Fitting a nanobody to a pentapeptide repeat protein

The site considered here, on an archaeal pentapeptide repeat-containing protein, sets charged side chains directly beside aromatic rings. A binder must cover the rings while offering partners to the charges, which are costly to strip of water.

Target sequence: MKYEIKPGANLIGANLKGANLRGADLRYANLDFAKLKGADLIGADLNGADLYGADLSKAHLYGANLRYANLRYANLKGADLEDILYNDLTQYSKGSILDNYIKKKSIKI

Starting nanobody: QVQLQESGGGLVQAGGSLRLSCAASGSTFSIHLMGWYRQAPGKEREFVAGILRNGRTFYADSVKGRFTISRDNDTVYLQMNSLKPEDTAVYYCAARVRIRGLPNAYIEYWGQGTQVTVSS

Co-folded model of the target and the binder:
Amino acid sequence: MKYEIKPGANLIGANLKGANLRGADLRYANLDFAKLKGADLIGADLNGADLYGADLSKAHLYGANLRYANLRYANLKGADLEDILYNDLTQYSKGSILDNYIKKKSIKI
Amino acid sequence: QVQLQESGGGLVQAGGSLRLSCAASGSTFSIHLMGWYRQAPGKEREFVAGILRNGRTFYADSVKGRFTISRDNDTVYLQMNSLKPEDTAVYYCAARVRIRGLPNAYIEYWGQGTQVTVSS
């Protein structure tokens, strides 16, 4: 991996296609427009990360911490979102795959 | 505070071209991203193209190879070539400004929008 993976990392537009980021500590990372297609983010800590416009298509996000994360305009087509952690401050686009996932969960009250 | 003024929309035949302009004024040094977004009737607003302060550009897949974003000082342009009826929408210029002291938090400023209509 040619990028420094740490809290607050500057990864804007970074090419991380297919990268192994399982369990990575990416809290508050700047991932605007990052290329994360097919990346392994299982259990990654993305608390407060900015993923605005990121390509997360086919990414593996099982168990990832998305509390306070910004996923507005992110591409999540085919991503595995099972067991993600999110809260009321997690940002996402209306009509997005994440919006639909969260709506589905909230119907089960 | 940032003010945005769009221009350049209009009616064009399929295959034609338009150039949109967005002039930013006010506290423009704090702008992280300027970009173009569009909203077609009955659809959600979508990202089209963006440009960072350092000149890096990003595009939605639906417009790659046809649209080009560029900047001259505080004015951002969108050159739209090979236009399709599916490109018909209101196009908005927007600026993302980082909120000082809050990690990854932004204020967004929006223009009024300009109509682009592509006839078949």

Numbering runs sequentially along each chain, without an antibody scheme. All structures and outcomes here are computed, and none comes from an assay.

Initially, the nanobody's Arg96 pairs with target Asp32 and Asp50, and its His32 hydrogen-bonds to Asp32. Its framework residues Tyr37 and Phe47 together cover target Phe33, Tyr52 and Tyr73. Each design edits the parent, the best nanobody so far.

The first design, P103R+E108D, changes two CDR3 residues: Pro103, which has no steady contact, and Glu108, which forms a salt bridge with target Arg72. The predicted result is far worse than the parent. No reliable pose emerges. Aspartate keeps the charge but may be too short, although the new arginine could equally be responsible.

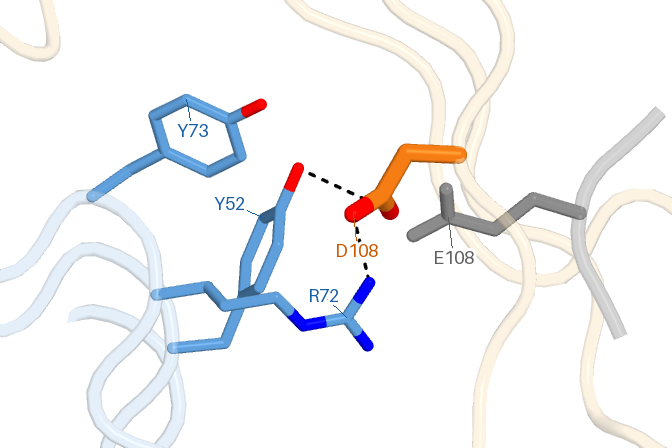
E108D near target Tyr52, Arg72 and Tyr73, with the old side chain gray, the new one orange and target residues blue. In every panel, a dashed line is a polar contact in that particular model; a bond that most other predictions lack is treated as absent in the text.

In R56S+F58I+Y106W, CDR2's Arg56 starts out hydrogen-bonded to the backbone of target Ile12 and Gly13, and Phe58 rests on target Gly13 and Phe33. Tyr106 in CDR3 grazes the target's two aspartates. Against the parent, modelled binding is much weaker. The placement is uncertain, perhaps because CDR2 loses both a long hydrogen-bond donor and a flat ring.

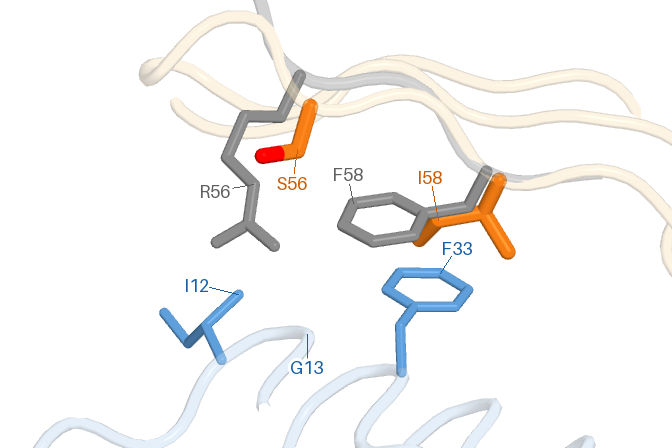
F58I and R56S, laid onto the parent's pose, with target Ile12, Gly13 and Phe33.

L33V+L52H+P103R alters CDR1's Leu33, which lies against target Phe33, CDR2's Leu52, which brushes target Ile12, and the free Pro103. With these edits, recognition is expected to deteriorate sharply. The model finds no convincing arrangement. Valine may fall short of the ring, but P103R also recurs from an earlier loss.

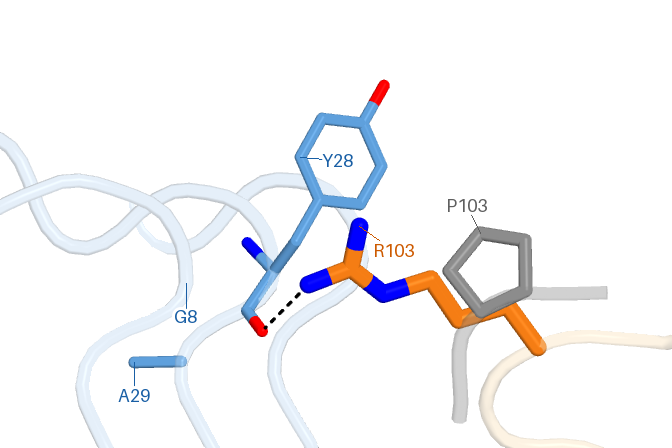
P103R with target Gly8, Tyr28 and Ala29.

L33R+N104G replaces the same leucine along with CDR3's Asn104, which hydrogen-bonds to the backbone of target Tyr28, Ala29 and Gly48 and touches Asp50. In short, binding is likely much worse. No dependable complex results, plausibly because a nonpolar contact becomes charged while glycine gives up the side-chain hydrogen bonds.

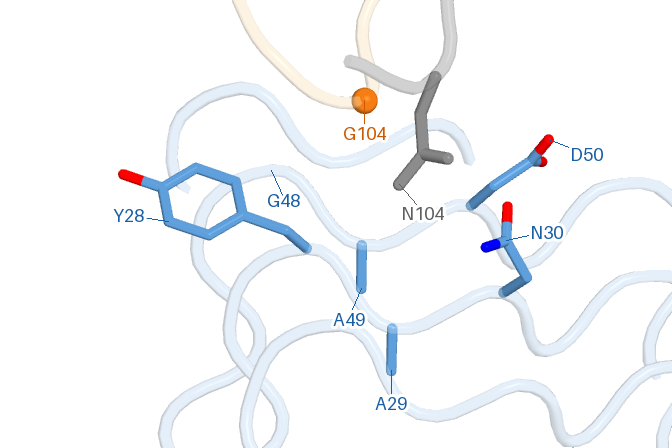
N104G with target Tyr28, Ala29, Asn30, Gly48 and Asp50.

R56L+E108I removes the nanobody's hydrogen bonds to the backbone of target Ile12 and Gly13 and its salt bridge to Arg72. This form is predicted to grip far less tightly. Its pose is unresolved, and neither hydrocarbon side chain could reproduce those polar links.

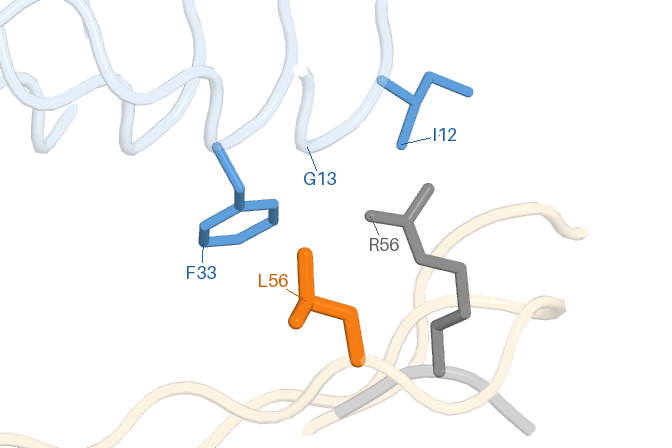
R56L with target Ile12, Gly13 and Phe33.

R98K+P103I concerns CDR3, where Arg98 only brushes target Asn30 and Pro103 has no lasting partner. The computed result is better than the parent. Ile103 now leans on target Tyr28, while Lys98 makes no steady contact. Covering the ring may explain the gain, though neither edit is tested alone. This design becomes the parent.

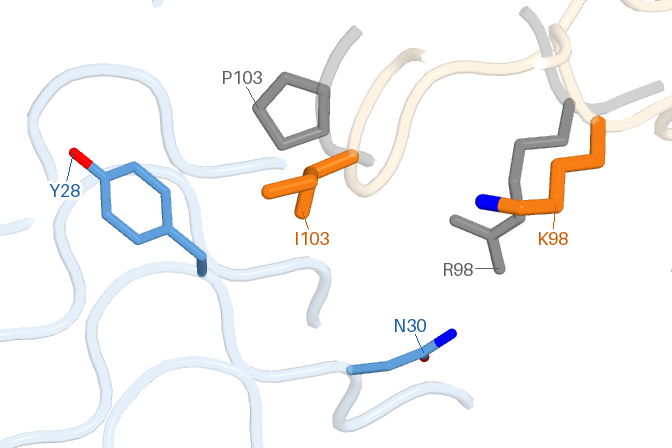
P103I and R98K with target Tyr28 and Asn30.

N104M+A105V exchanges Asn104, with its bonds to the target backbone, and the neighboring Ala105, which has no steady contact. Predicted binding is much weaker than the parent's. The nanobody cannot be placed with confidence. Methionine cannot replace the amide's hydrogen bonds, which may matter in this version of the loop.

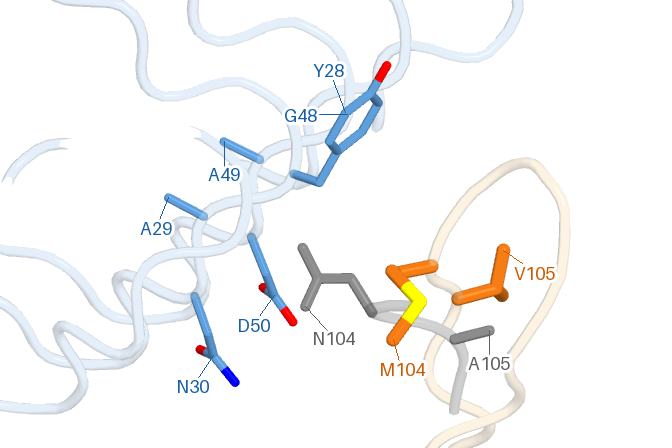
N104M and A105V with target Tyr28, Ala29, Asn30, Gly48 and Asp50.

L33M+R96L+I107Y edits the leucine against target Phe33 and two CDR3 residues: Arg96, which bridges target Asp32 and Asp50 and touches Tyr52, and the unengaged Ile107. Should these edits be made, modelled recognition deteriorates greatly. No trustworthy pose appears, possibly because the aspartates are left without a positive partner.

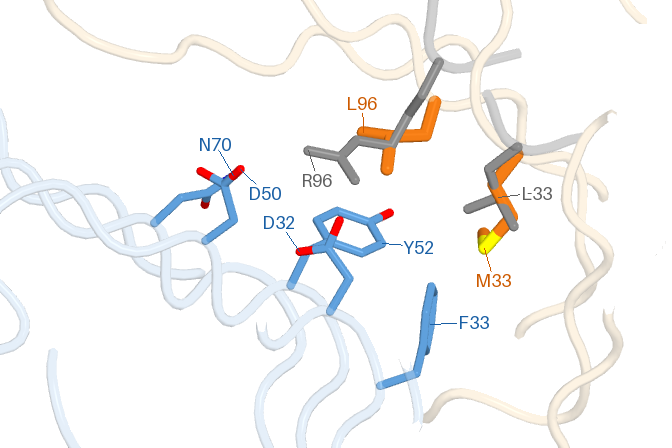
R96L and L33M with target Asp32, Phe33, Asp50, Tyr52 and Asn70.

L33M+N104M puts methionine at both the contact with target Phe33 and the position that bonds to the target backbone. The likely outcome is far poorer binding. Met33 still meets Phe33, and Met104 touches target Asn30 and Asp50 without the old hydrogen bonds. The nanobody's Glu108 gains a bond to target Tyr52, but its Arg56 loses the one to Gly13. The added packing apparently does not repay the polar losses.

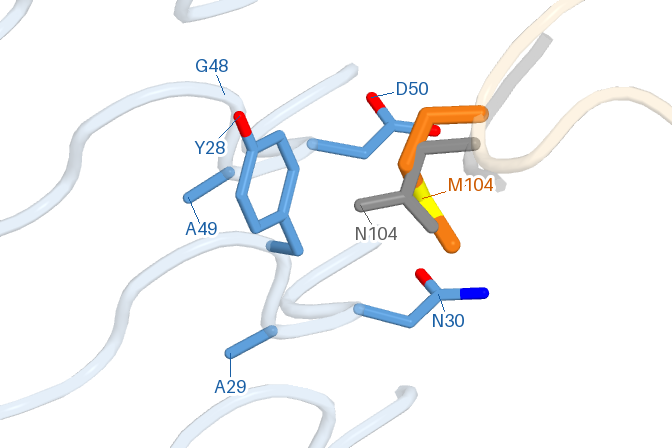
N104M with target Tyr28, Ala29, Asn30, Gly48 and Asp50.

I103V+Y106H shrinks Ile103, which rests on target Tyr28, and Tyr106, which skims target Asn30, Asp32 and Asp50. This form is expected to hold the target far less tightly. Its position is indeterminate, and both replacements may lack the necessary reach.

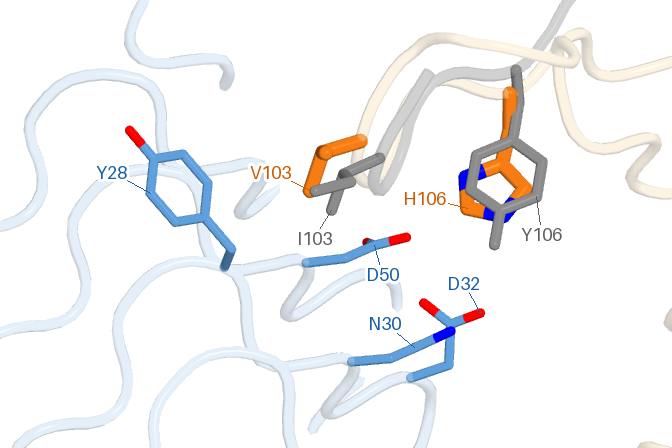
Y106H and I103V with target Tyr28, Asn30, Asp32 and Asp50.

Y106V+E108V replaces that lightly engaged tyrosine and the partner of target Arg72. The prediction is far worse than for the parent. No credible complex forms in the model. Valine offers neither a hydroxyl to the aspartates nor a charge to the arginine.

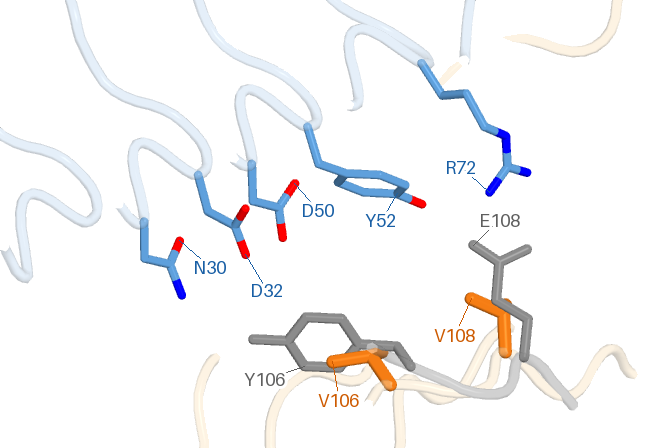
Y106V and E108V, laid onto the parent's pose, with target Asn30, Asp32, Asp50, Tyr52 and Arg72.

L33V+L52V+Y106N shortens the residues facing target Phe33, Ile12 and the aspartates, respectively. Computed binding is much weaker than the parent's. The pose is again uncertain. Three smaller side chains may leave gaps, though their separate effects are unknown.

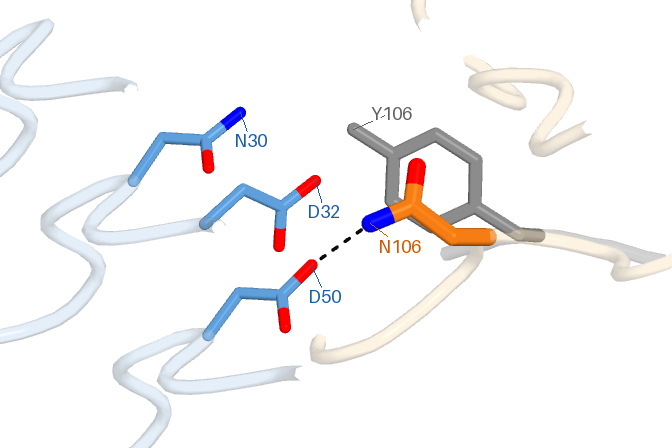
Y106N with target Asn30, Asp32 and Asp50.

L33D+F58I changes two residues that touch target Phe33, the second also covering Gly13. Recognition is predicted to decline steeply. Asp33 hardly reaches the ring, while Ile58 keeps both contacts. The nanobody's Arg45, Leu52 and Tyr59 gain contacts with target Tyr73, Ile12 and Lys35, respectively, but its Tyr37 loses the bond to target Tyr52, Glu44 leaves Lys94 and Phe47 leaves Tyr73. A carboxylate probably suits the ring poorly, and the interface seems to shift.

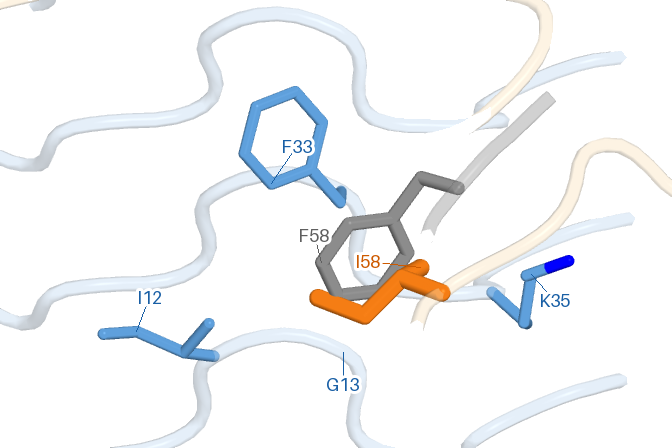
F58I with target Ile12, Gly13, Phe33 and Lys35.

M34I+R96L+N104M combines an edit at CDR1's Met34, which has no steady contact, with replacement of the aspartate-binding Arg96 and the backbone-binding Asn104. In brief, binding is likely better. Ile34 remains out of contact, Leu96 lies against target Tyr52, and Met104 against Asp50. The nanobody's Lys98 now forms salt bridges with target Asp32 and Asp50 and a hydrogen bond to Asn30. R96L and N104M each appeared in losing designs, so their success probably depends on this combination, in which lysine takes over the arginine's role. The design becomes the parent.

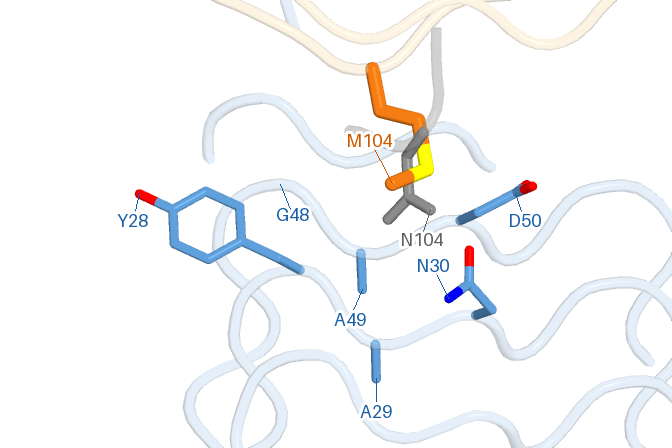
N104M with target Tyr28, Ala29, Asn30, Gly48 and Asp50.

L33F+R56E alters the leucine against target Phe33 and the arginine bonded to the backbone of target Ile12. This form is modelled to grip much less tightly. No pose is well supported. Phenylalanine may crowd the site, and glutamate cannot donate a hydrogen bond to a backbone carbonyl.

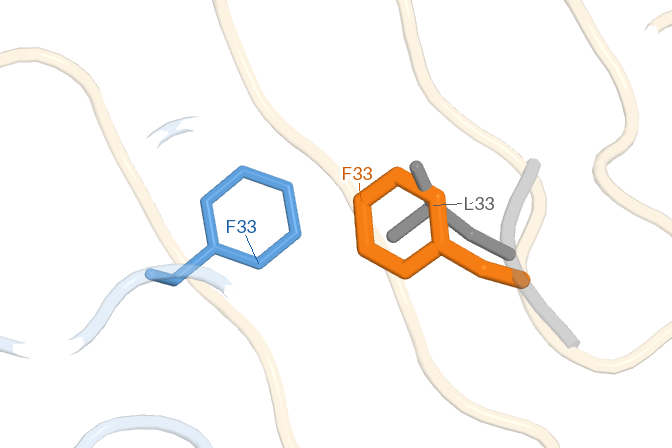
L33F with target Phe33.

N54D+A105V changes CDR2's Asn54, which has no steady contact, and Ala105, now grazing target Gln91. The predicted result is better than the parent. Asp54 stays unengaged and Val105 still only grazes Gln91, but the nanobody's Ile103 gains a contact with target Leu89. A105V earlier belonged to a losing design, so it may suit the remodelled loop, though the contacts do not clearly explain the gain. Both edits are kept.

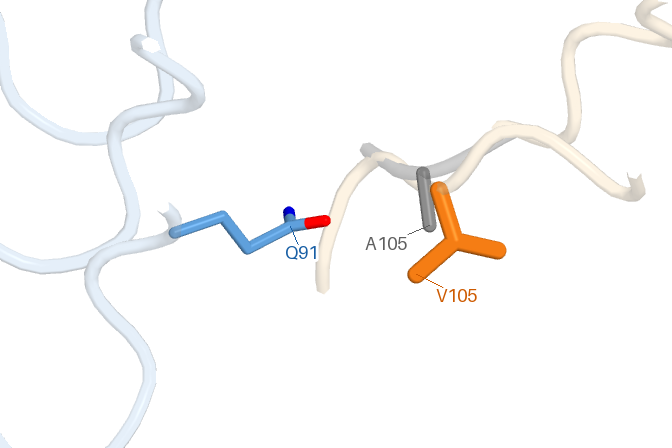
A105V with target Gln91.

The best design overall therefore carries M34I+N54D+R96L+R98K+P103I+N104M+A105V. Its predicted binding is far better than the starting nanobody's, and its modelled interface is confident.

Final nanobody: QVQLQESGGGLVQAGGSLRLSCAASGSTFSIHLIGWYRQAPGKEREFVAGILRDGRTFYADSVKGRFTISRDNDTVYLQMNSLKPEDTAVYYCAALVKIRGLIMVYIEYWGQGTQVTVSS

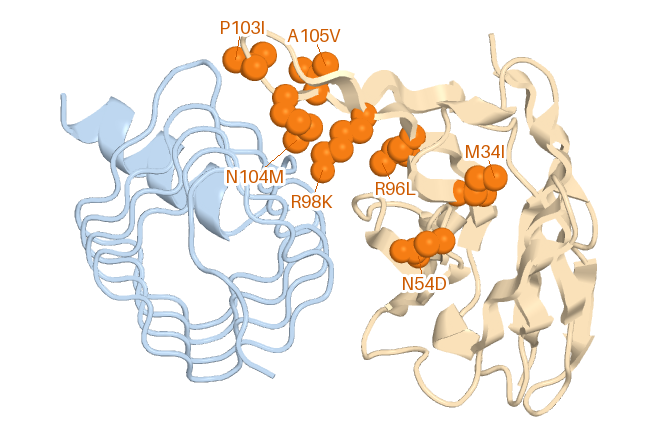
The whole final complex, with the target pale blue, the nanobody pale orange and side chains that differ from the start as orange spheres.

The predictions favor a positive side chain at target Asp32 and Asp50, finally supplied by the nanobody's Lys98 and supported by hydrogen bonds from its His32 and Tyr106. Its Arg100 bonds to target Asn30 and the Gly48 backbone. Around this polar center, they favor nonpolar CDR3 residues: Leu96 on target Tyr52, Ile103 on Tyr68 and Leu89, and Met104 on Asp50 and Asn70, the last only in a suitable combination.

They also favor retaining the nanobody's Leu33, Phe47 and Phe58 around target Phe33, its Tyr37 and Arg45 at target Tyr52 and Tyr73, its Arg56 at the Ile12 backbone, and its Glu108 opposite Arg72. Every design that changes nanobody position 33, 56, 58, 106 or 108 fares far worse, though none changes one alone. The predictions thus argue against shrinking or charging the nonpolar contacts, and against removing a polar partner unless another residue can take its place.